# A minibinder against a bacterial PIN domain-containing protein

The target was a bacterial PIN domain-containing protein.

Target sequence: MKAVAIVDTSIFCNVLDIPHMNSERTQVMQKLKDLLEESTNLLLPMAAVYETGNHIAQLSDGGNRRQFAEVFIEQVKKAIKGEAPWQVMQLPDMEEVGEWLSNFPDSAMRGAGMGDLSIIKEWEKTIRITPNHRIFIWSLDGDLQGYDHIP

Starting binder sequence: SVRLSDDEGFVLFVQAIRDVREAAARRAGGVSEEALNGPLSPEDQRDVILEFFSLVAQAKRRRREEEERRQ

Co-folded model of the target and the binder:
């Protein structure tokens, strides 16, 4: 059975060793190794990209901002060239963004941000496209647990 | 300090997508459904990310300038 993991910001920040967002790095790196050995396809959604970028831009130390921006950009460039363990998901078209925005009031009532909403919507879309694969969200956040489609 | 929330990051990233798609449409000679709604090339996806960082930097400068004017 083919498997797909949608990687959220919490995982990606640990992988990149982002200051103050790296406390679970040992377990994250071990699970990454396990998933790759199982030939799991790793997808990097829009929210993982912009939230990680936003966190790097908010680091208080200018040297850290430069260092981790360079690490981040290199990882994204490698992913785009097929040289990373994850693939960057196609960015949404403006109709998809409109749909996410129309659903945001309900998501905000539950306490979820736009990032969480967008990841859940990408998970739903991925299930529709590849219903015979296992599709799960890989996250350390409690709000993103339980999103695991087993065909 | 001037801190942007993740939801503000979402808005700026959507703006970055729009900016790159509009530039692609101009290169195609005007409004093209493929340029506005089709898959982004790897180079355009990279350009979205670079544009995002630029928009974040601009937003932080505007907030810093607003805070300085209030003092």
């Amino acid at each position: 059975m083919k498997a797909v993991a949608i990687v959220d910001t919490s995982i990606f920040c640990n992988v990149l060793d982002i200051p103050h967002m790296n406390s679970e790095r040992t377990q994250v790196m071990q699970k990454l190794k396990d998933l790759l050995e199982e030939s799991t396809n790793l997808l990097l959604p829009m929210a993982a990209v912009y939230e990680t970028g936003n966190h790097i831009a908010q680091l208080s130390d200018g040297g850290n901002r430069r260092q981790f921006a360079e690490v981040f950009i290199e990882q994204v460039k490698k992913a785009i060239k097929g040289e990373a363990p994850w693939q960057v998901m196609q960015l949404p078209d403006m109709e998809e963004v409109g749909e996410w925005l129309s659903n945001f009031p309900d998501s905000a009532m539950r306490g979820a941000g736009m990032g969480d909403l967008s990841i859940i919507k990408e998970w739903e879309k991925t299930i529709r496209i590849t219903p015979n694969h296992r599709i799960f969200i890989w996250s350390l956040d409690g709000d993103l647990q339980g999103y695991d489609h087993i065909p | 300090s001037v801190r942007l929330s993740d939801d503000e990051g979402f808005v700026l990233f959507v703006q970055a997508i729009r900016d790159v798609r509009e530039a692609a449409a101009r290169r195609a000679g005007g409004v093209s459904e493929e340029a506005l709604n089709g898959p982004l090339s790897p180079e355009d996806q990279r350009d979205v990310i670079l544009e995002f960082f630029s928009l974040v930097a601009q937003a932080k400068r505007r907030r810093r300038e607003e805070e300085e004017r209030r003092q």

The structures and binding effects described here were computed, not measured, and are at best plausible estimates.

## The binder's N-terminal loop and neighbouring helices

In the first step, S5T/I17L was predicted to bind better than the starting design and became the baseline. Binder T5 kept the backbone hydrogen bond to target N54, while L17, in helix 1, lay against target L91, P92 and M94 as isoleucine had. Nearby, binder R21 gained a hydrogen bond to the target's P92 backbone and contact with its D93 and M94. Leucine may have settled this region better, but neither substitution was tested alone.

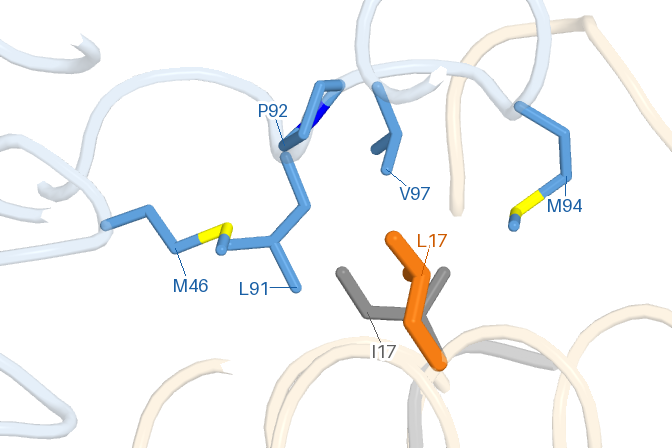
I17L beside target L91, P92 and M94, with the old side chain gray, the new one orange and target residues blue. Each close-up shows one of several predicted models, with close polar atoms joined by dashes; the text goes by what most predictions agree on, which may be fewer bonds.

With D6M/P42T/F52M, the modelled interaction became far weaker, and the baseline was retained. Binder D6 had lain against target E51, P42 against target I80, and F52 against target Y50 and G53. The variant could not be placed reliably on the target, leaving no new contacts to interpret.

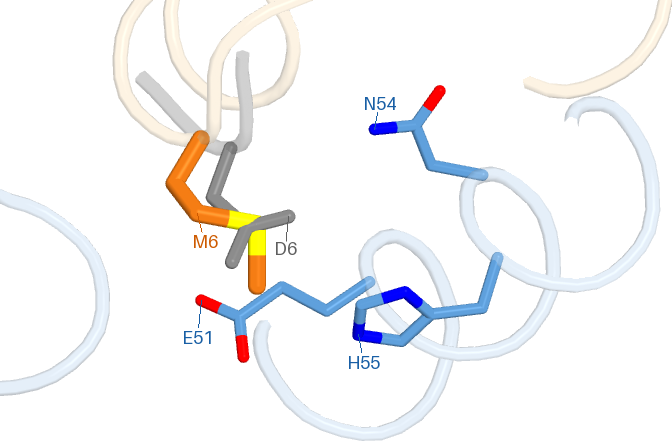
D6M with target E51, N54 and H55.

R3N scored above the baseline and replaced it. Asparagine still touched target Q58 but lacked arginine's hydrogen bond to that residue's backbone. Binder L4 gained a backbone bond to Q58, T5 lost its bond to target N54, and binder K60 was no longer close to the similarly charged target R65. The shorter side chain perhaps let the loop sit more comfortably.

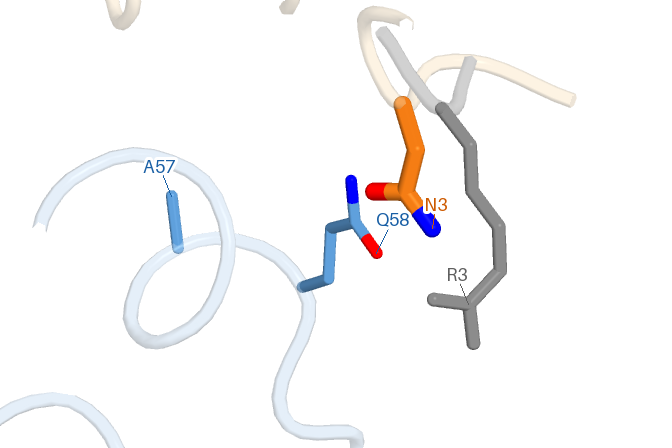
R3N with target A57 and Q58.

## Along binder helices 1 and 3

The predicted effect of R46L was positive, and it was carried forward. Both side chains rested on target K77 from helix 3, but leucine placed no positive charge beside the lysine, which plausibly relieved repulsion. Binder T5 also recovered its backbone bond to target N54.

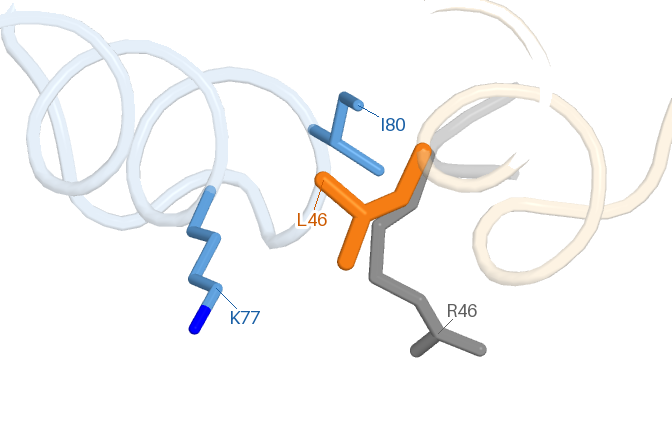
R46L with target K77 and I80.

D7I/L36G/Q45M was expected to be a weaker binder and was set aside. Binder D7 had hydrogen-bonded to the backbone of target M114, whereas isoleucine touched target F104 instead. M45 reached target V88 but gave up glutamine's bond to the target's L91 backbone, and G36 lost a marginal contact with target D93 and M94. Binder L4's backbone bonds also disappeared. Greater hydrophobicity apparently did not compensate for the missing hydrogen bonds.

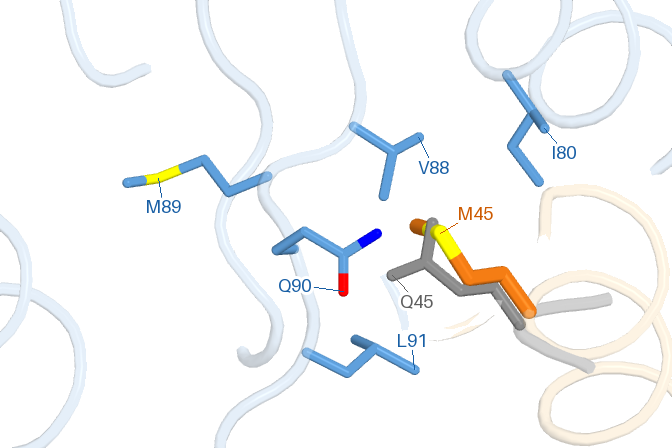
Q45M with target I80 and V88 through L91.

L17P scored far below the baseline and was dropped. Leucine had covered target L91, P92 and M94, but with proline no dependable binding arrangement emerged. Lacking an amide hydrogen, proline probably distorted helix 1 as well as removing hydrophobic bulk.

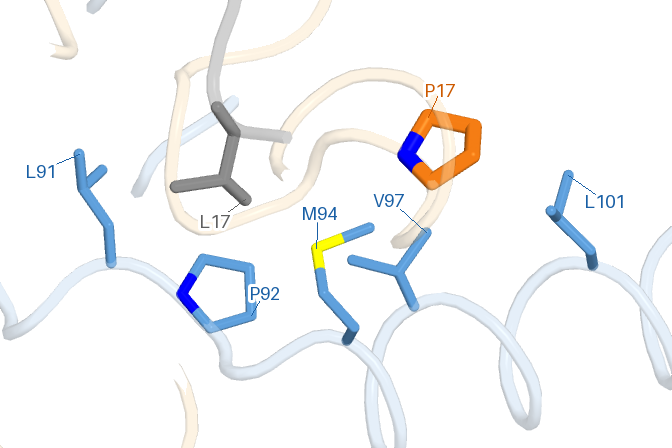
L17P, laid onto the earlier design's pose, with target L91, P92, M94, V97 and L101.

The modelled interaction grew stronger with G9A, which joined the baseline. Glycine had only grazed target Y50, whereas alanine rested against target N54. The methyl group may have filled a small gap and steadied helix 1, although binder T5 again lost its backbone bond to N54.

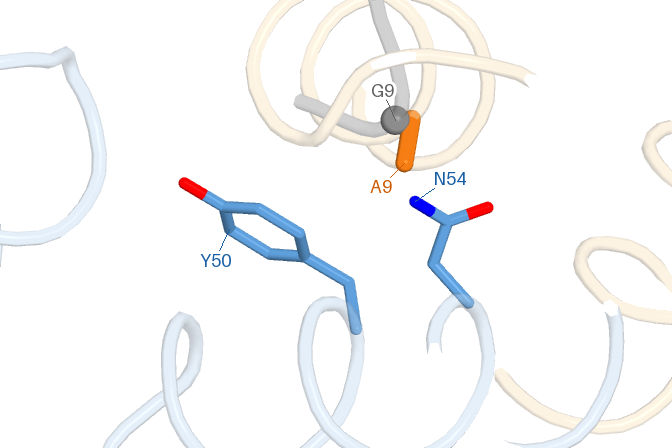
G9A with target Y50 and N54.

K60R left predicted binding about the same, so lysine stayed. Both residues hydrogen-bonded from helix 3 to the backbone of target A57. Arginine also lay against A57 and was no longer close to target R65, without evident benefit.

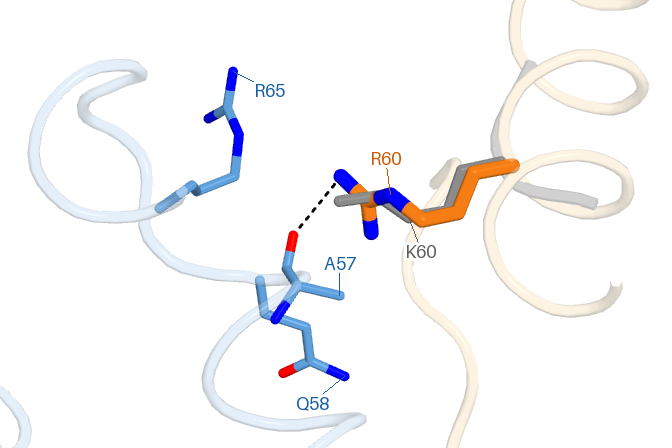
K60R with target A57, Q58 and R65.

D7E/A9L/L46A was predicted to bind far worse and was not kept. Binder E7 touched target F104 and, despite retaining the charge, lost the bond to the target's M114 backbone. L9 contacted both Y50 and N54 on the target, while A46 left target K77 and only brushed I80. Binder L4 lost its backbone bonds, and D6 its contact with target E51. Crowding by L9 could have displaced the loop, though the other substitutions may also have contributed.

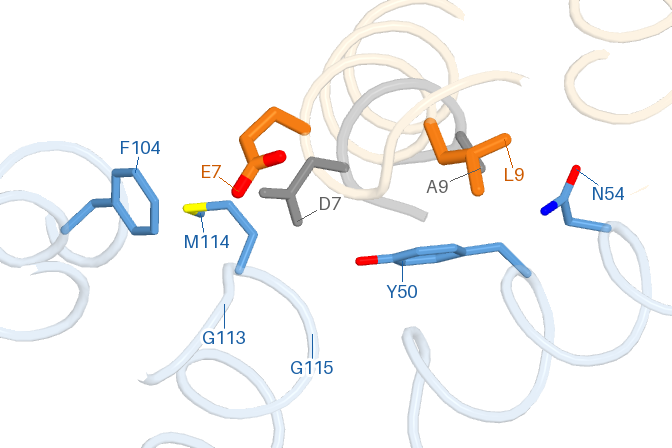
D7E and A9L with target Y50, N54, F104 and G113 through G115.

S32T/F52W/F53M was expected to be a stronger binder and became the baseline. Loop position 32 made no consistent target contact before or after. In helix 3, W52 extended phenylalanine's coverage of target Y50 and G53 to N54, and binder T5 regained its bond there. M53 merely skimmed target I73, whereas F53 had contacted target G53, F72 and I73; binder F13 and I49 also lost contact with target V49 and V76, respectively. The gain could not be assigned to one substitution.

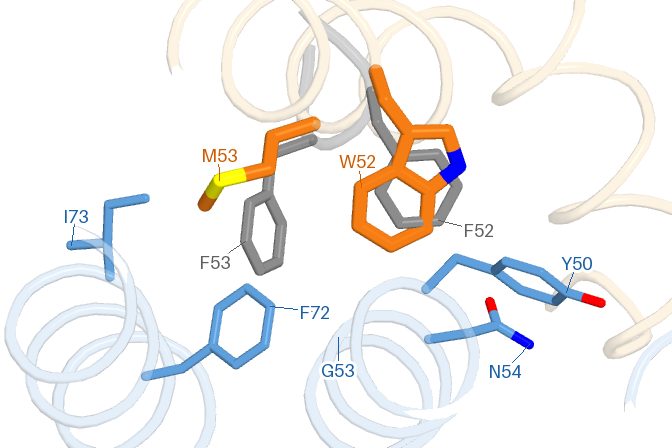
F52W and F53M with target Y50, G53, N54, F72 and I73.

## Around target N54 and Q58

The predicted effect of L4Y was strongly negative, and leucine was retained. Tyrosine preserved the loop's backbone bonds to target N54 and Q58, but binder D6 lost a hydrogen bond to target H55 and W52 lost contact with N54. The ring may have disturbed its neighbours, though these changes hardly explained so large a decline.

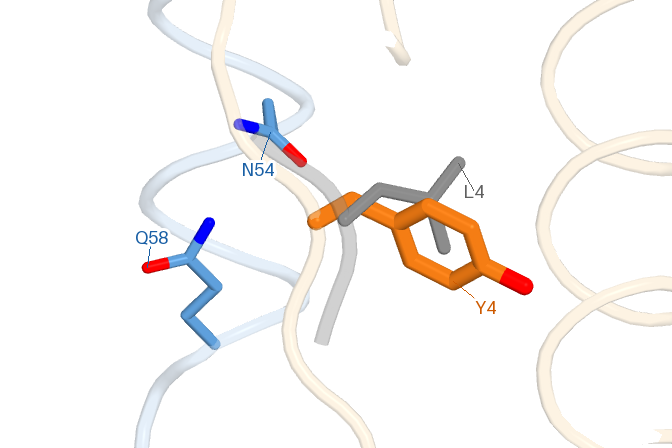
L4Y with target N54 and Q58.

D6H scored level with the baseline and was not adopted. Histidine kept aspartate's hydrogen bonds to target N54 and H55, lay against both, and removed a negative charge beside target E51. Binder T5 lost its backbone bond, possibly offsetting any benefit.

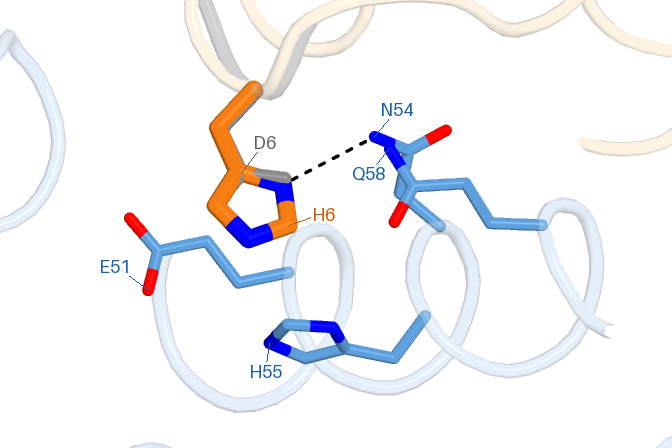
D6H with target E51, N54, H55 and Q58.

N3D/W52F made little difference to the modelled interaction, so the baseline stood. Binder D3 touched target Q58 as asparagine had. F52 kept target Y50 and G53 but lost N54, as did binder T5, while binder I49 and M53 gained contact with target F72 and G53, respectively. Tryptophan thus seemed dispensable, at least alongside D3.

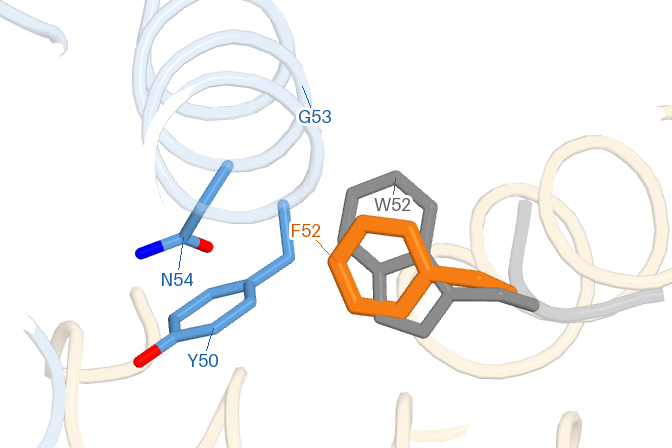
W52F with target Y50, G53 and N54.

## Target K77 and the loop around L91

L46E was predicted to bind about equally well, and leucine remained. Glutamate kept the contact with target K77 but not the one leucine by then made with target I80. This suggested that the earlier gain owed more to removing arginine than to adding a hydrophobic group.

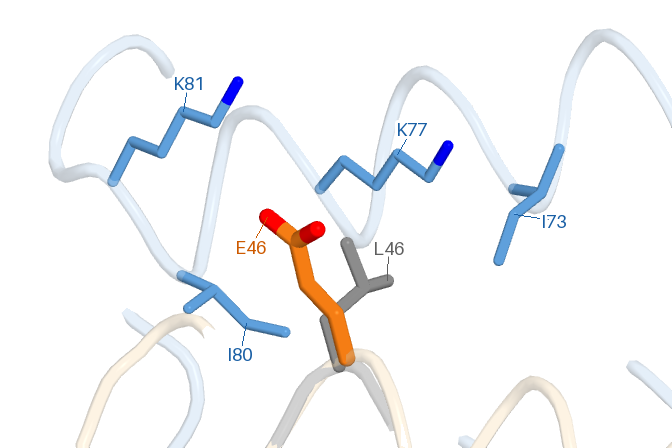
L46E with target I73, K77, I80 and K81.

R21H/Q45I scored below the baseline and was discarded. Binder R21 had hydrogen-bonded to the backbone of target L91 and P92, whereas the shorter histidine only touched target M94. I45 contacted target I80, V88 and L91 but could not reproduce glutamine's bond to the L91 backbone. Binder T5 and D6 also lost bonds to target N54 and H55, respectively. Both substitutions removed hydrogen bonds to the same target loop, a likely cause of the decline.

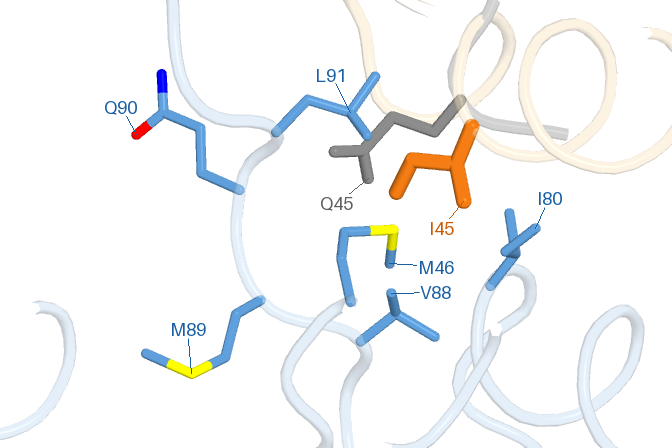
Q45I with target M46, I80 and V88 through L91.

With D7E/Q45E, the modelled interaction was much weaker, and the baseline was unchanged. Binder E7 lost the bond to target M114 and only skirted that region. E45 still touched target L91 but no longer bonded to its backbone, perhaps because a carboxylate cannot donate a hydrogen bond as an amide can. Binder L40 lost its backbone bond to target Q90, and the T5 and D6 bonds to target N54 and H55 were again absent.

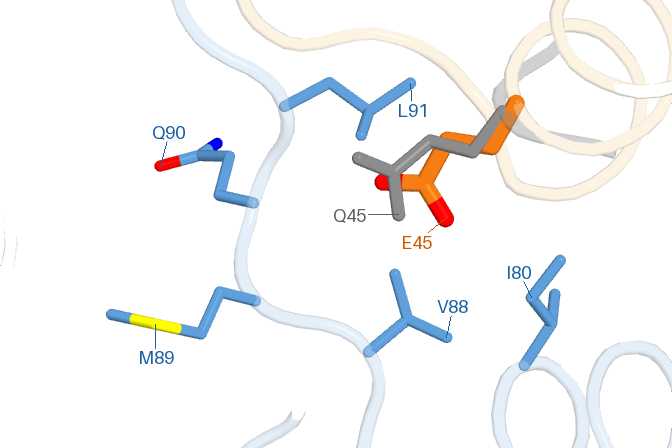
Q45E with target I80 and V88 through L91.

## The interface as a whole

The best design carried R3N/S5T/G9A/I17L/S32T/R46L/F52W/F53M. It was predicted to bind far better than the starting design, with a confidently modelled interface.

Final binder sequence: SVNLTDDEAFVLFVQALRDVREAAARRAGGVTEEALNGPLSPEDQLDVILEWMSLVAQAKRRRREEEERRQ

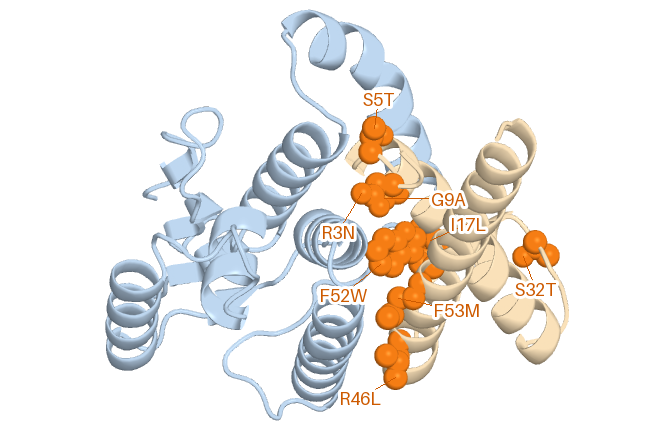
The final complex, with the target pale blue, the binder pale orange and side chains that differ from the start as orange spheres.

The predictions favored a hydrophobic core built on intact helices. Binder F10 and F13 covered target M46 and Y50, V14 met target V97, and L17 and V48 lay against target L91. These positions appeared to need nonpolar side chains, although of these only 17 was varied, and proline was strongly disfavored there. An aromatic residue at binder position 52 suited target Y50 and G53.

Around this core, the predictions favored polar side chains that reached the target's backbone: binder D7 to M114, Q45 to L91, and R21 to L91 and P92. Every variant replacing one of them scored lower, even when the replacement was chemically similar, although none was changed alone.

Near target N54 and Q58, the favored binder had a short polar residue at position 3, leucine rather than tyrosine at 4, a hydrogen-bonding side chain at 6 and alanine at 9, where greater bulk was suspect. Beside target K77, either leucine or glutamate suited binder position 46, and the predictions argued for avoiding a positive charge there.